Substitutions in a minibinder against a Campylobacter WG repeat-containing protein

The starting design is an 80-residue minibinder that lays a β-sheet and an adjoining loop against its target, a WG repeat-containing protein from Campylobacter (the sequence may represent one domain). All structures and effects on binding described here come from computation, not from experiment.

Target sequence: MGLLDNNLRTILEPKFDYIDEKFNNGFVKIRFNDKYGFISEKGEIIEPQFDKIWNFENNIAKVLINQEIKFINTKGEFVE

Starting design: MSIPELKRIVERRAREVAREKGIKIRELRLLGEPQEDREFNAYLFDFFVRAKDGKRYLVVSEITKSGRILFLLIVLLKLQ

Modelled complex:
């Protein structure tokens, strides 16, 4: 169970309103301007764009956007 | 508060919202385990609802560990 690297956290903290402390299934939750996104363990960013997010499970995450529930893959792409 | 107590509170609110929307519940079932939201000291609860008319819904919600509901939405699941 990893934590975001301190150097990367220091660079990223000024850019986001919130960065969660722990990874869940390879991702930490982030927020900017009341939108949520993710940072992967490799530092890849799914840009804050969702109204609410759930943890990834089996490489799929539930998100709330525009009053709709949608699902995304680990690249932040919507899946059908 | 315990997770069963919080679940009961959310479930009661979900039934109230369903009634306000004219949804006659036949089955209401918790989906998976609640997910912790450390940002708000809260849990995310998801429920499946099957209505008496056959329509199916997802209830998504968040409640603080102290029992205050932050949001609750009922979303119609499409036929697909």
């Amino acid at each position: 169970m990893g934590l975001l690297d301190n150097n990367l956290r220091t660079i990223l903290e000024p850019k986001f309103d919130y960065i969660d402390e722990k990874f869940n299934n390879g991702f930490v939750k982030i927020r900017f301007n009341d939108k949520y996104g993710f940072i992967s363990e490799k530092g890849e960013i799914i840009e804050p764009q969702f109204d609410k997010i759930w943890n990834f499970e089996n490489n799929i995450a539930k998100v709330l956007i525009n009053q709709e529930i949608k699902f995304i893959n680990t690249k932040g792409e919507f899946v059908e | 508060m315990s997770i069963p107590e919080l679940k009961r509170i959310v479930e009661r609110r979900a039934r109230e919202v369903a009634r306000e929307k004219g949804i006659k519940i036949r089955e209401l079932r918790l989906l998976g385990e609640p997910q912790e939201d450390r940002e708000f000291n809260a849990y995310l609860f998801d429920f499946f609802v099957r209505a008496k008319d056959g329509k199916r819904y997802l209830v998504v919600s968040e409640i603080t560990k102290s029992g205050r509901i932050l949001f609750l939405l009922i979303v119609l699941l499409k036929l697909q």

In the starting model, the binder's L44 and V60 rest against target W54, while its D46 hydrogen-bonds to that tryptophan and forms a salt bridge with target K62. Binder Q35 also lies against W54 and reaches target N55 and E57. Binder L58 and V60 meet target I69, and binder L73 meets target L64. Target K52 sits against the binder's F71 and pairs with its D37 and E62. From the binder's loop, R38 pairs with target D20, and E39 engages target Y18, R31 and Y36.

Every substitution is in the binder. Each step modifies the best design so far, called the reference, and is compared with it.

Step 1. Q35E leaves predicted binding about the same. Like the glutamine, the glutamate on strand 2 lies against target W54 and N55 and hydrogen-bonds to the N55 backbone. It adds a salt bridge with target K29 and a further hydrogen bond to N55, but gives up the hydrogen bond to target E57. Elsewhere, binder R38 loses its pairing with target D20. Gains and losses appear to cancel, and the starting design remains the reference.

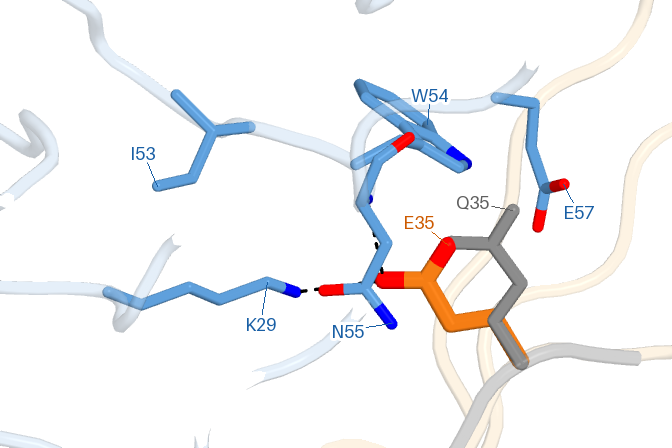
Q35E with target K29, W54, N55 and E57, showing the old side chain in gray, the new one in orange and target residues in blue. Each close-up shows one of several predicted models, with close polar atoms joined by dashes; only those that persist from model to model count as bonds in the text.

Step 2. F40K/I63V is expected to hurt. In the reference, the binder's loop residue F40 only grazes target Y36 and K52, and I63 on strand 4 makes no lasting contact with the target. The variant cannot be placed reliably, which such marginal contacts do not explain. A lysine near target K52 could be repelled, or either substitution could disturb the binder's own structure. Neither is kept.

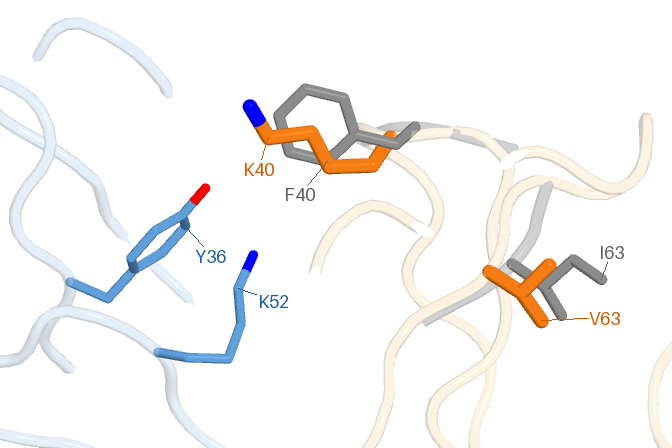
F40K/I63V with target Y36 and K52.

Step 3. With A18L/Q35E/F71Y, predicted binding is much weaker. Binder A18 lies in helix 1, outside the interface, whereas F71 on strand 5 rests against target K52. No well-defined complex emerges, so the new contacts are unknown. Since Q35E alone was neutral, suspicion falls on the bulkier helix residue, the tyrosine or the combination. The reference is unchanged.

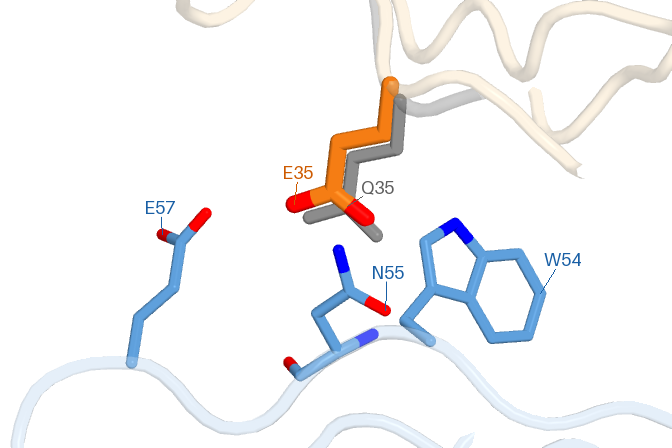
Q35E in the variant overlaid on the reference pose, with target W54, N55 and E57.

Step 4. F71Y on its own is expected to give a much weaker binder. The phenylalanine offers a nonpolar face to target K52, whose long side chain can lie along an aromatic ring. Tyrosine adds only a hydroxyl, yet the binder's position becomes uncertain, and the contacts do not show why. In this background the substitution is enough to account for the result of step 3, and it is not adopted.

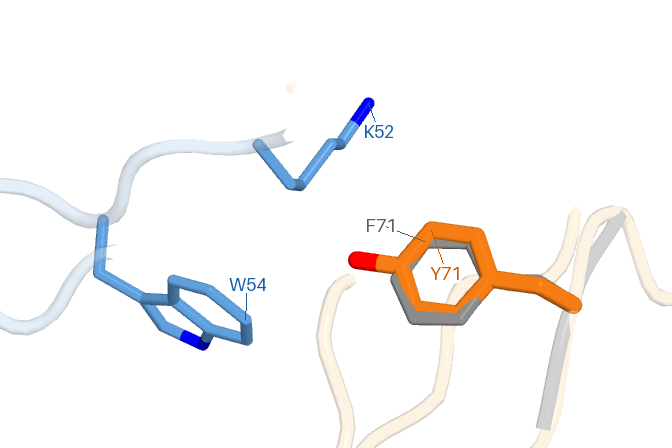
F71Y overlaid on the reference pose, with target K52 and W54.

Step 5. Q35T makes the modelled interaction much weaker. The glutamine extends along target W54 and N55 to hydrogen-bond with the N55 backbone and with E57, whereas the threonine variant finds no dependable binding position. Threonine suits a β-strand, but it is short and branches close to the backbone, so it probably cannot present a polar group where glutamine and glutamate do. Q35 stays.

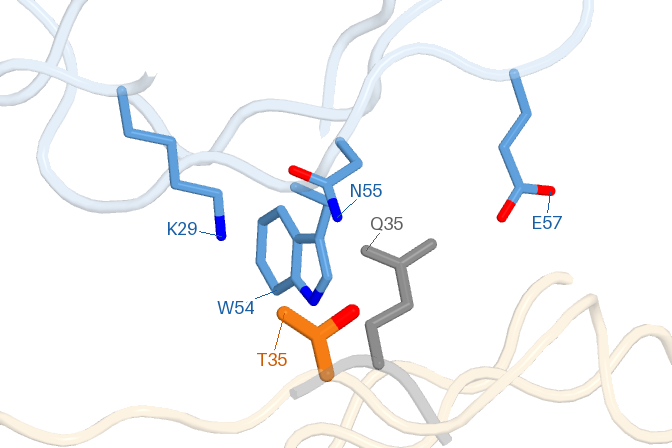
Q35T with target K29, W54, N55 and E57.

Step 6. E36P/F71N is expected to hurt considerably. Binder E36 only brushes target K29, but it belongs to strand 2, where proline would remove a backbone NH and could distort the sheet beside Q35. Asparagine at 71 takes away the ring that meets target K52. Either could explain why the model fails to settle on an arrangement, and both are discarded.

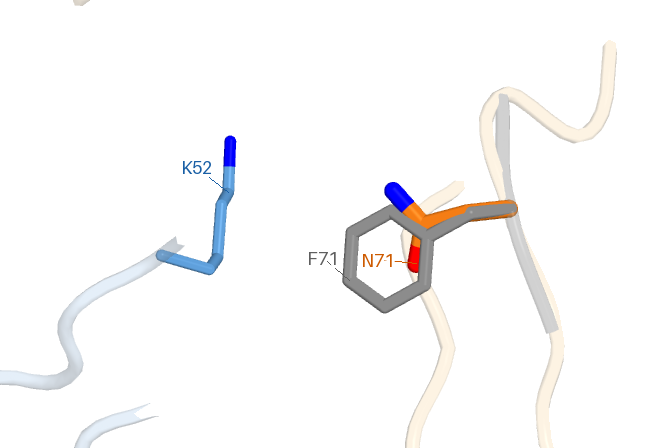
F71N in the variant overlaid on the reference pose, with target K52.

Step 7. For G32K/Q35E/L58E, predicted binding is stronger. The binder's loop glycine had no regular partner, and the lysine replacing it forms a salt bridge with target E57. Binder E35 pairs with target K29 while keeping its contacts with W54 and N55, including the backbone hydrogen bond. On strand 4, E58 still lies against target I69, as the leucine did, and adds a salt bridge with target K62. Each new charge thus meets an opposite one. Q35E alone made no difference, so the gain presumably involves K32, E58 or their interplay with E35. This variant becomes the reference.

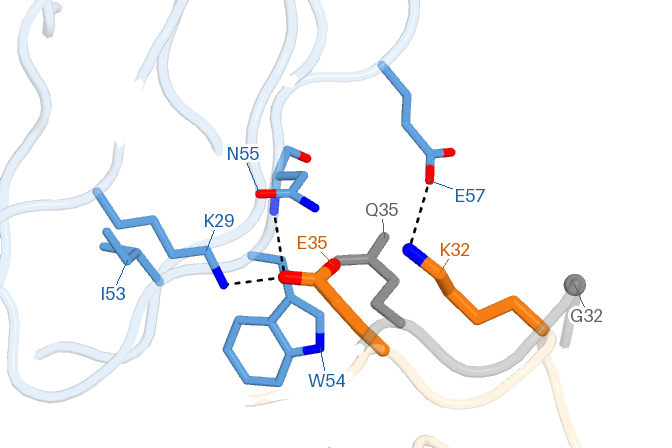
Q35E and G32K with target K29, W54, N55 and E57.

Step 8. E58Q is expected to make a far weaker binder. The glutamate pairs with target K62 and touches I69, and with glutamine the complex is no longer predicted with any certainty. The two side chains are nearly the same shape, which points to the lost charge as the cause. The starting design did dock with leucine here, so the need for an acid may be particular to this reference. E58 is retained.

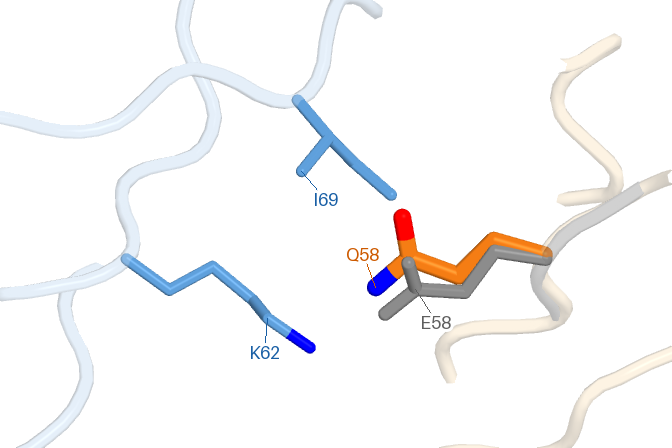
E58Q overlaid on the reference pose, with target K62 and I69.

Step 9. Under L44N/V60I, the modelled interaction gets much weaker. Binder L44 on strand 3 and V60 on strand 4 form a nonpolar seat for target W54, with V60 also touching I69. Asparagine makes that seat more polar, and isoleucine adds bulk that may not fit. The variant has no reliable docking position, and the two effects cannot be separated. Neither substitution is carried forward.

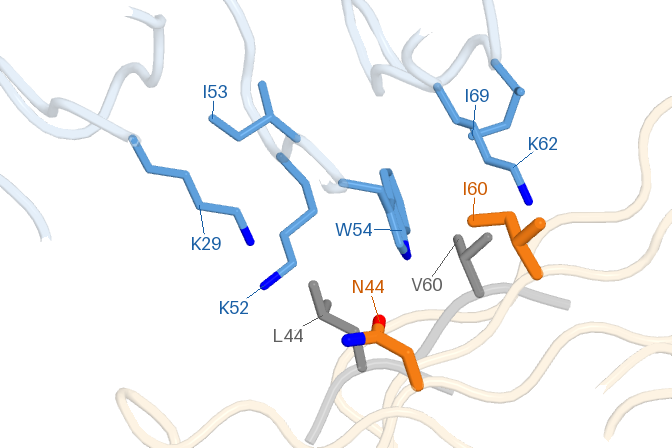
L44N/V60I with target residues including W54, K62 and I69.

Step 10. E58D has no appreciable effect on predicted binding. The shorter aspartate keeps the salt bridge with target K62 but no longer reaches I69. Together with step 8, this suggests that the negative charge at 58 matters more than the nonpolar contact. With nothing gained, the reference keeps its glutamate.

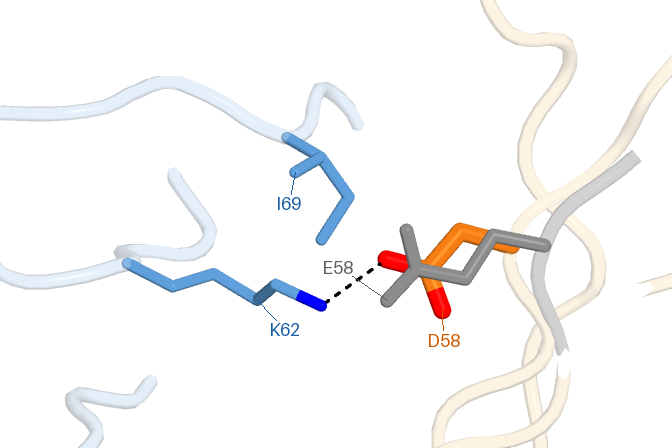
E58D with target K62 and I69.

Step 11. L44V/D46E/V60I is expected to hurt badly. All three binder positions border target W54. In the reference, D46 on strand 3 touches and hydrogen-bonds to the tryptophan while pairing with target K62. The substitutions preserve chemical character but shrink residue 44 and enlarge 46 and 60, and no trustworthy complex results. The fit around W54 therefore seems sensitive to shape. V60I is shared with step 9 but is not tested alone, so it cannot be singled out. The reference stands.

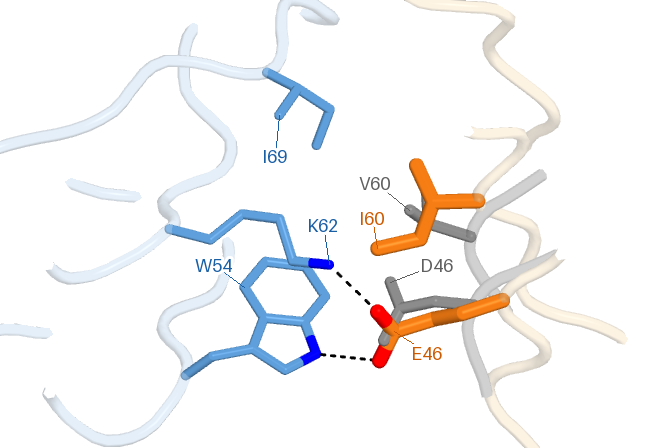
D46E and V60I with target W54, K62 and I69.

Step 12. K32L/E35D/E39D weakens predicted binding. Leucine at 32 forfeits the salt bridge with target E57 and makes only glancing contact with W54 and K62. The aspartates largely reproduce the roles of the glutamates: binder D35 still engages target K29, W54 and N55, and D39 still engages Y18, R31 and Y36. They even add hydrogen bonds, to N55 and through the backbone to Y18, respectively. Elsewhere, binder D46 loses its hydrogen bond to target W54. That loss and the missing E57 pairing are plausible causes, although no substitution is isolated. The variant is set aside.

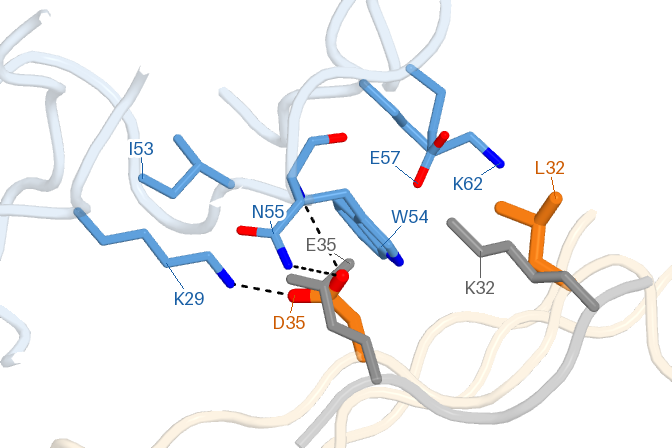
E35D and K32L with target K29, W54, N55, E57 and K62.

Step 13. The K32R/E58W variant is expected to be a much weaker binder. Arginine preserves the positive charge that faces target E57, but tryptophan replaces the acid paired with target K62 by a large neutral ring beside I69. The model cannot place this variant with confidence. Given the effect of E58Q, the tryptophan is the likelier cause, though arginine is not tested separately. Both substitutions are dropped.

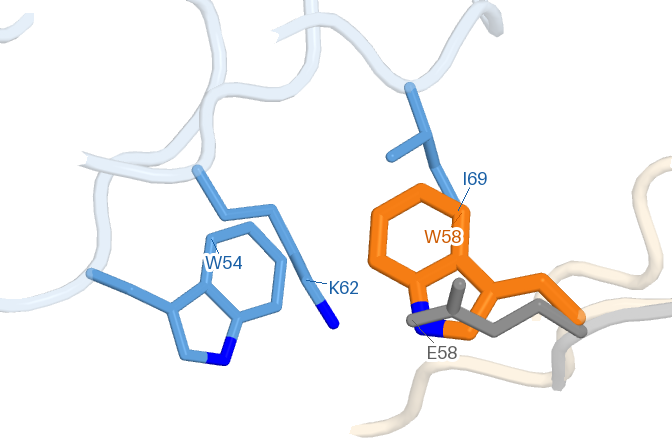
E58W in the variant overlaid on the reference pose, with target W54, K62 and I69.

Step 14. F71Y, now made alongside K32, E35 and E58, is expected to help. The tyrosine lies against target K52 as the phenylalanine did, and the differences appear elsewhere. Binder V75 gains contact with target L64, and binder L77 with target I69. Meanwhile, the binder's D37 and E62 lose their salt bridges with K52, its E39 loses the hydrogen bond to target Y36, and its E35 comes close to the like-charged target E57. The binder seems to shift toward nonpolar contact at the expense of some polar pairings. The same substitution was strongly unfavorable in step 4, so the charge pairs from step 7 may hold the binder well enough to accommodate it. This variant is the new reference.

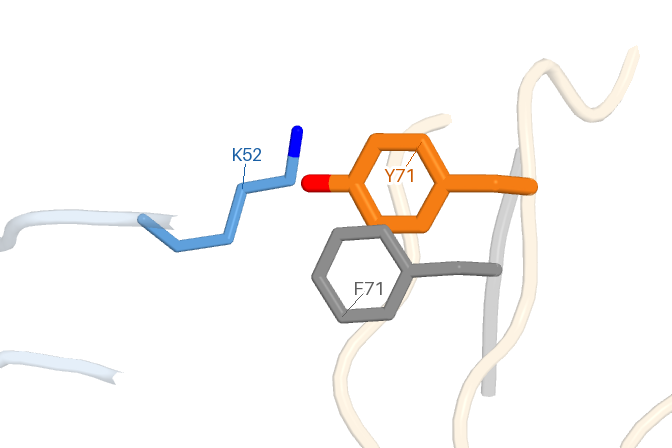
F71Y with target K52.

Step 15. With E35L, the modelled interaction gets far weaker. Leucine would relieve the repulsion from target E57 and could in principle lie against W54. However, its side chain can neither pair with target K29 nor hydrogen-bond to the N55 backbone, and the variant has no well-defined placement. Glutamine, glutamate and aspartate all make that hydrogen bond, which suggests that a suitably placed polar group is the key feature. E35 remains.

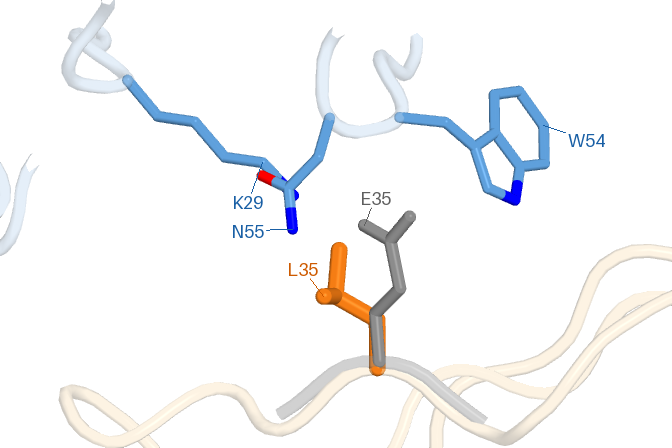
E35L overlaid on the reference pose, with target K29, W54 and N55.

Step 16. After Y71F/Q80E, predicted binding is weaker. The phenylalanine still meets target K52, and much of the shift in step 14 is undone. Binder D37 again pairs with K52, and binder E39 and E35 gain hydrogen bonds to target Y36 and N55, but V75 and L77 leave target L64 and I69. At the binder's C-terminus, Q80 had only a fleeting contact with the target's own E80, and the glutamate has no persistent partner. Repulsion there may contribute, but the reversal is consistent with tyrosine being preferred in this background. Y71 and Q80 are kept.

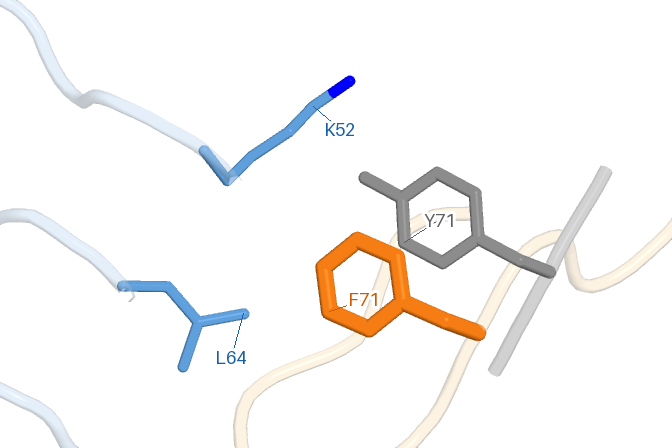
Y71F with target K52 and L64.

Step 17. E35R/E39Q is expected to hurt severely. Arginine puts a positive charge where binder E35 pairs with target K29. Glutamine neutralizes binder E39, which lies against target Y18 and R31 and forms a salt bridge with the arginine. No reliable complex is predicted, and the loss of either acid could be responsible. The reference does not change.

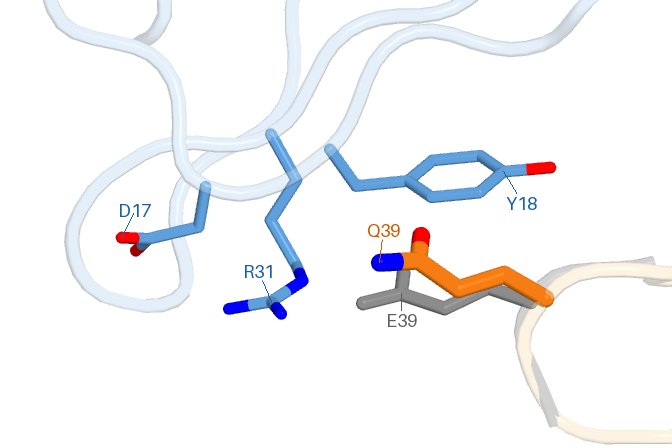
E39Q in the variant overlaid on the reference pose, with target D17, Y18 and R31.

Step 18. E39K makes predicted binding much weaker. In place of the loop glutamate that pairs with target R31 and rests against Y18, it presents a positive charge to the arginine. The binder's position is left unresolved, probably because attraction has turned into repulsion. Among the residues tried at 39, only glutamate and aspartate appear in well-defined complexes. E39 is retained.

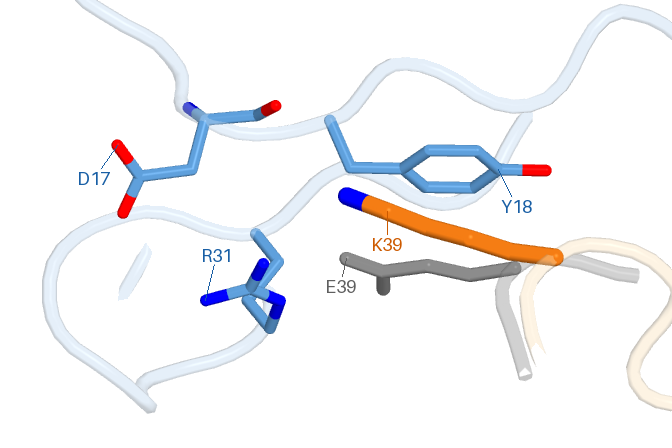
E39K overlaid on the reference pose, with target D17, Y18 and R31.

Step 19. R50K/L77S is expected to be a stronger binder. Neither arginine nor lysine at binder position 50, on strand 3, engages the target consistently. Serine at loop position 77 gives up the leucine's contact with target I69, and binder V75 now reaches I69 as well as L64. The smaller residue may let V75 settle across both, but the contacts explain the gain only weakly, and neither substitution is tested alone. Both are carried forward.

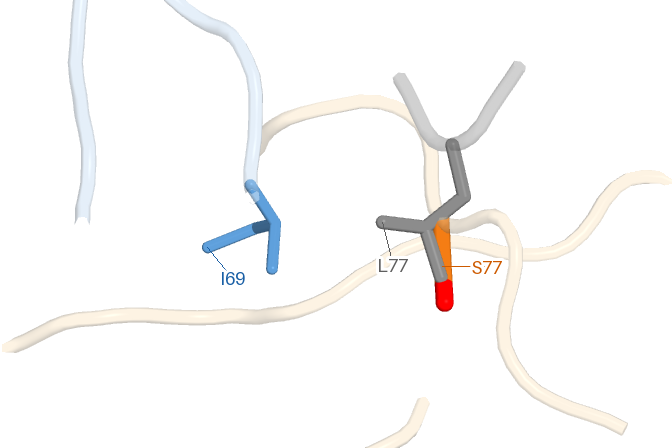
L77S with target I69.

The design from step 19 is the best overall. It differs from the start by G32K/Q35E/R50K/L58E/F71Y/L77S, its interface is modelled with confidence, and its predicted binding is much stronger than that of the starting design.

Final design: MSIPELKRIVERRAREVAREKGIKIRELRLLKEPEEDREFNAYLFDFFVKAKDGKRYEVVSEITKSGRILYLLIVLSKLQ

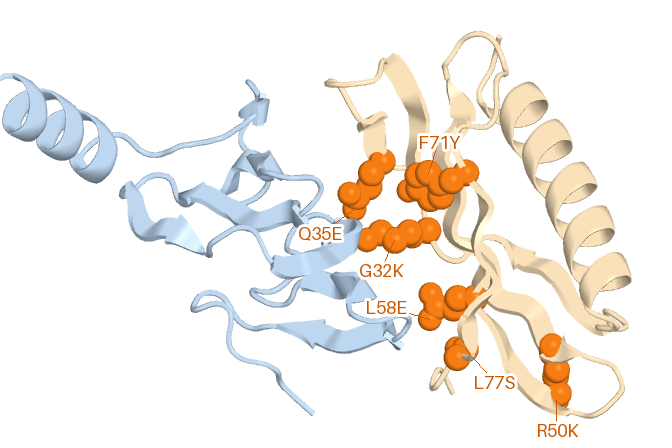
The whole final complex, with the target in pale blue, the binder in pale orange and side chains that differ from the start as orange spheres.

Against this target, the predictions favor a closely fitted nonpolar center surrounded by complementary charges. Target W54 is held by the binder's L44, V60 and D46, the last of which also pairs with target K62. Variants that resize these residues together, or combine a polar residue at 44 with a larger one at 60, fare poorly. Beside this center, binder V75 covers target L64 and I69, and a large hydrophobic residue at 77 is dispensable. Position 71 carries an aromatic ring against target K52, with tyrosine favored only once K32, E35 and E58 are present.

Around the center, the predictions favor an acid at binder position 58 for target K62, either glutamate or aspartate, and an acid at 39 for target R31. Position 35 needs a polar group that reaches the target's N55 backbone, and glutamate there also pairs with K29. Positive side chains face the target's acids, with binder K32 at E57 and binder R38 at D20 and E21. The changes to avoid are neutralizing residue 58, reversing the charge at 39, and placing threonine or leucine at 35, each of which is enough by itself to make predicted binding much weaker.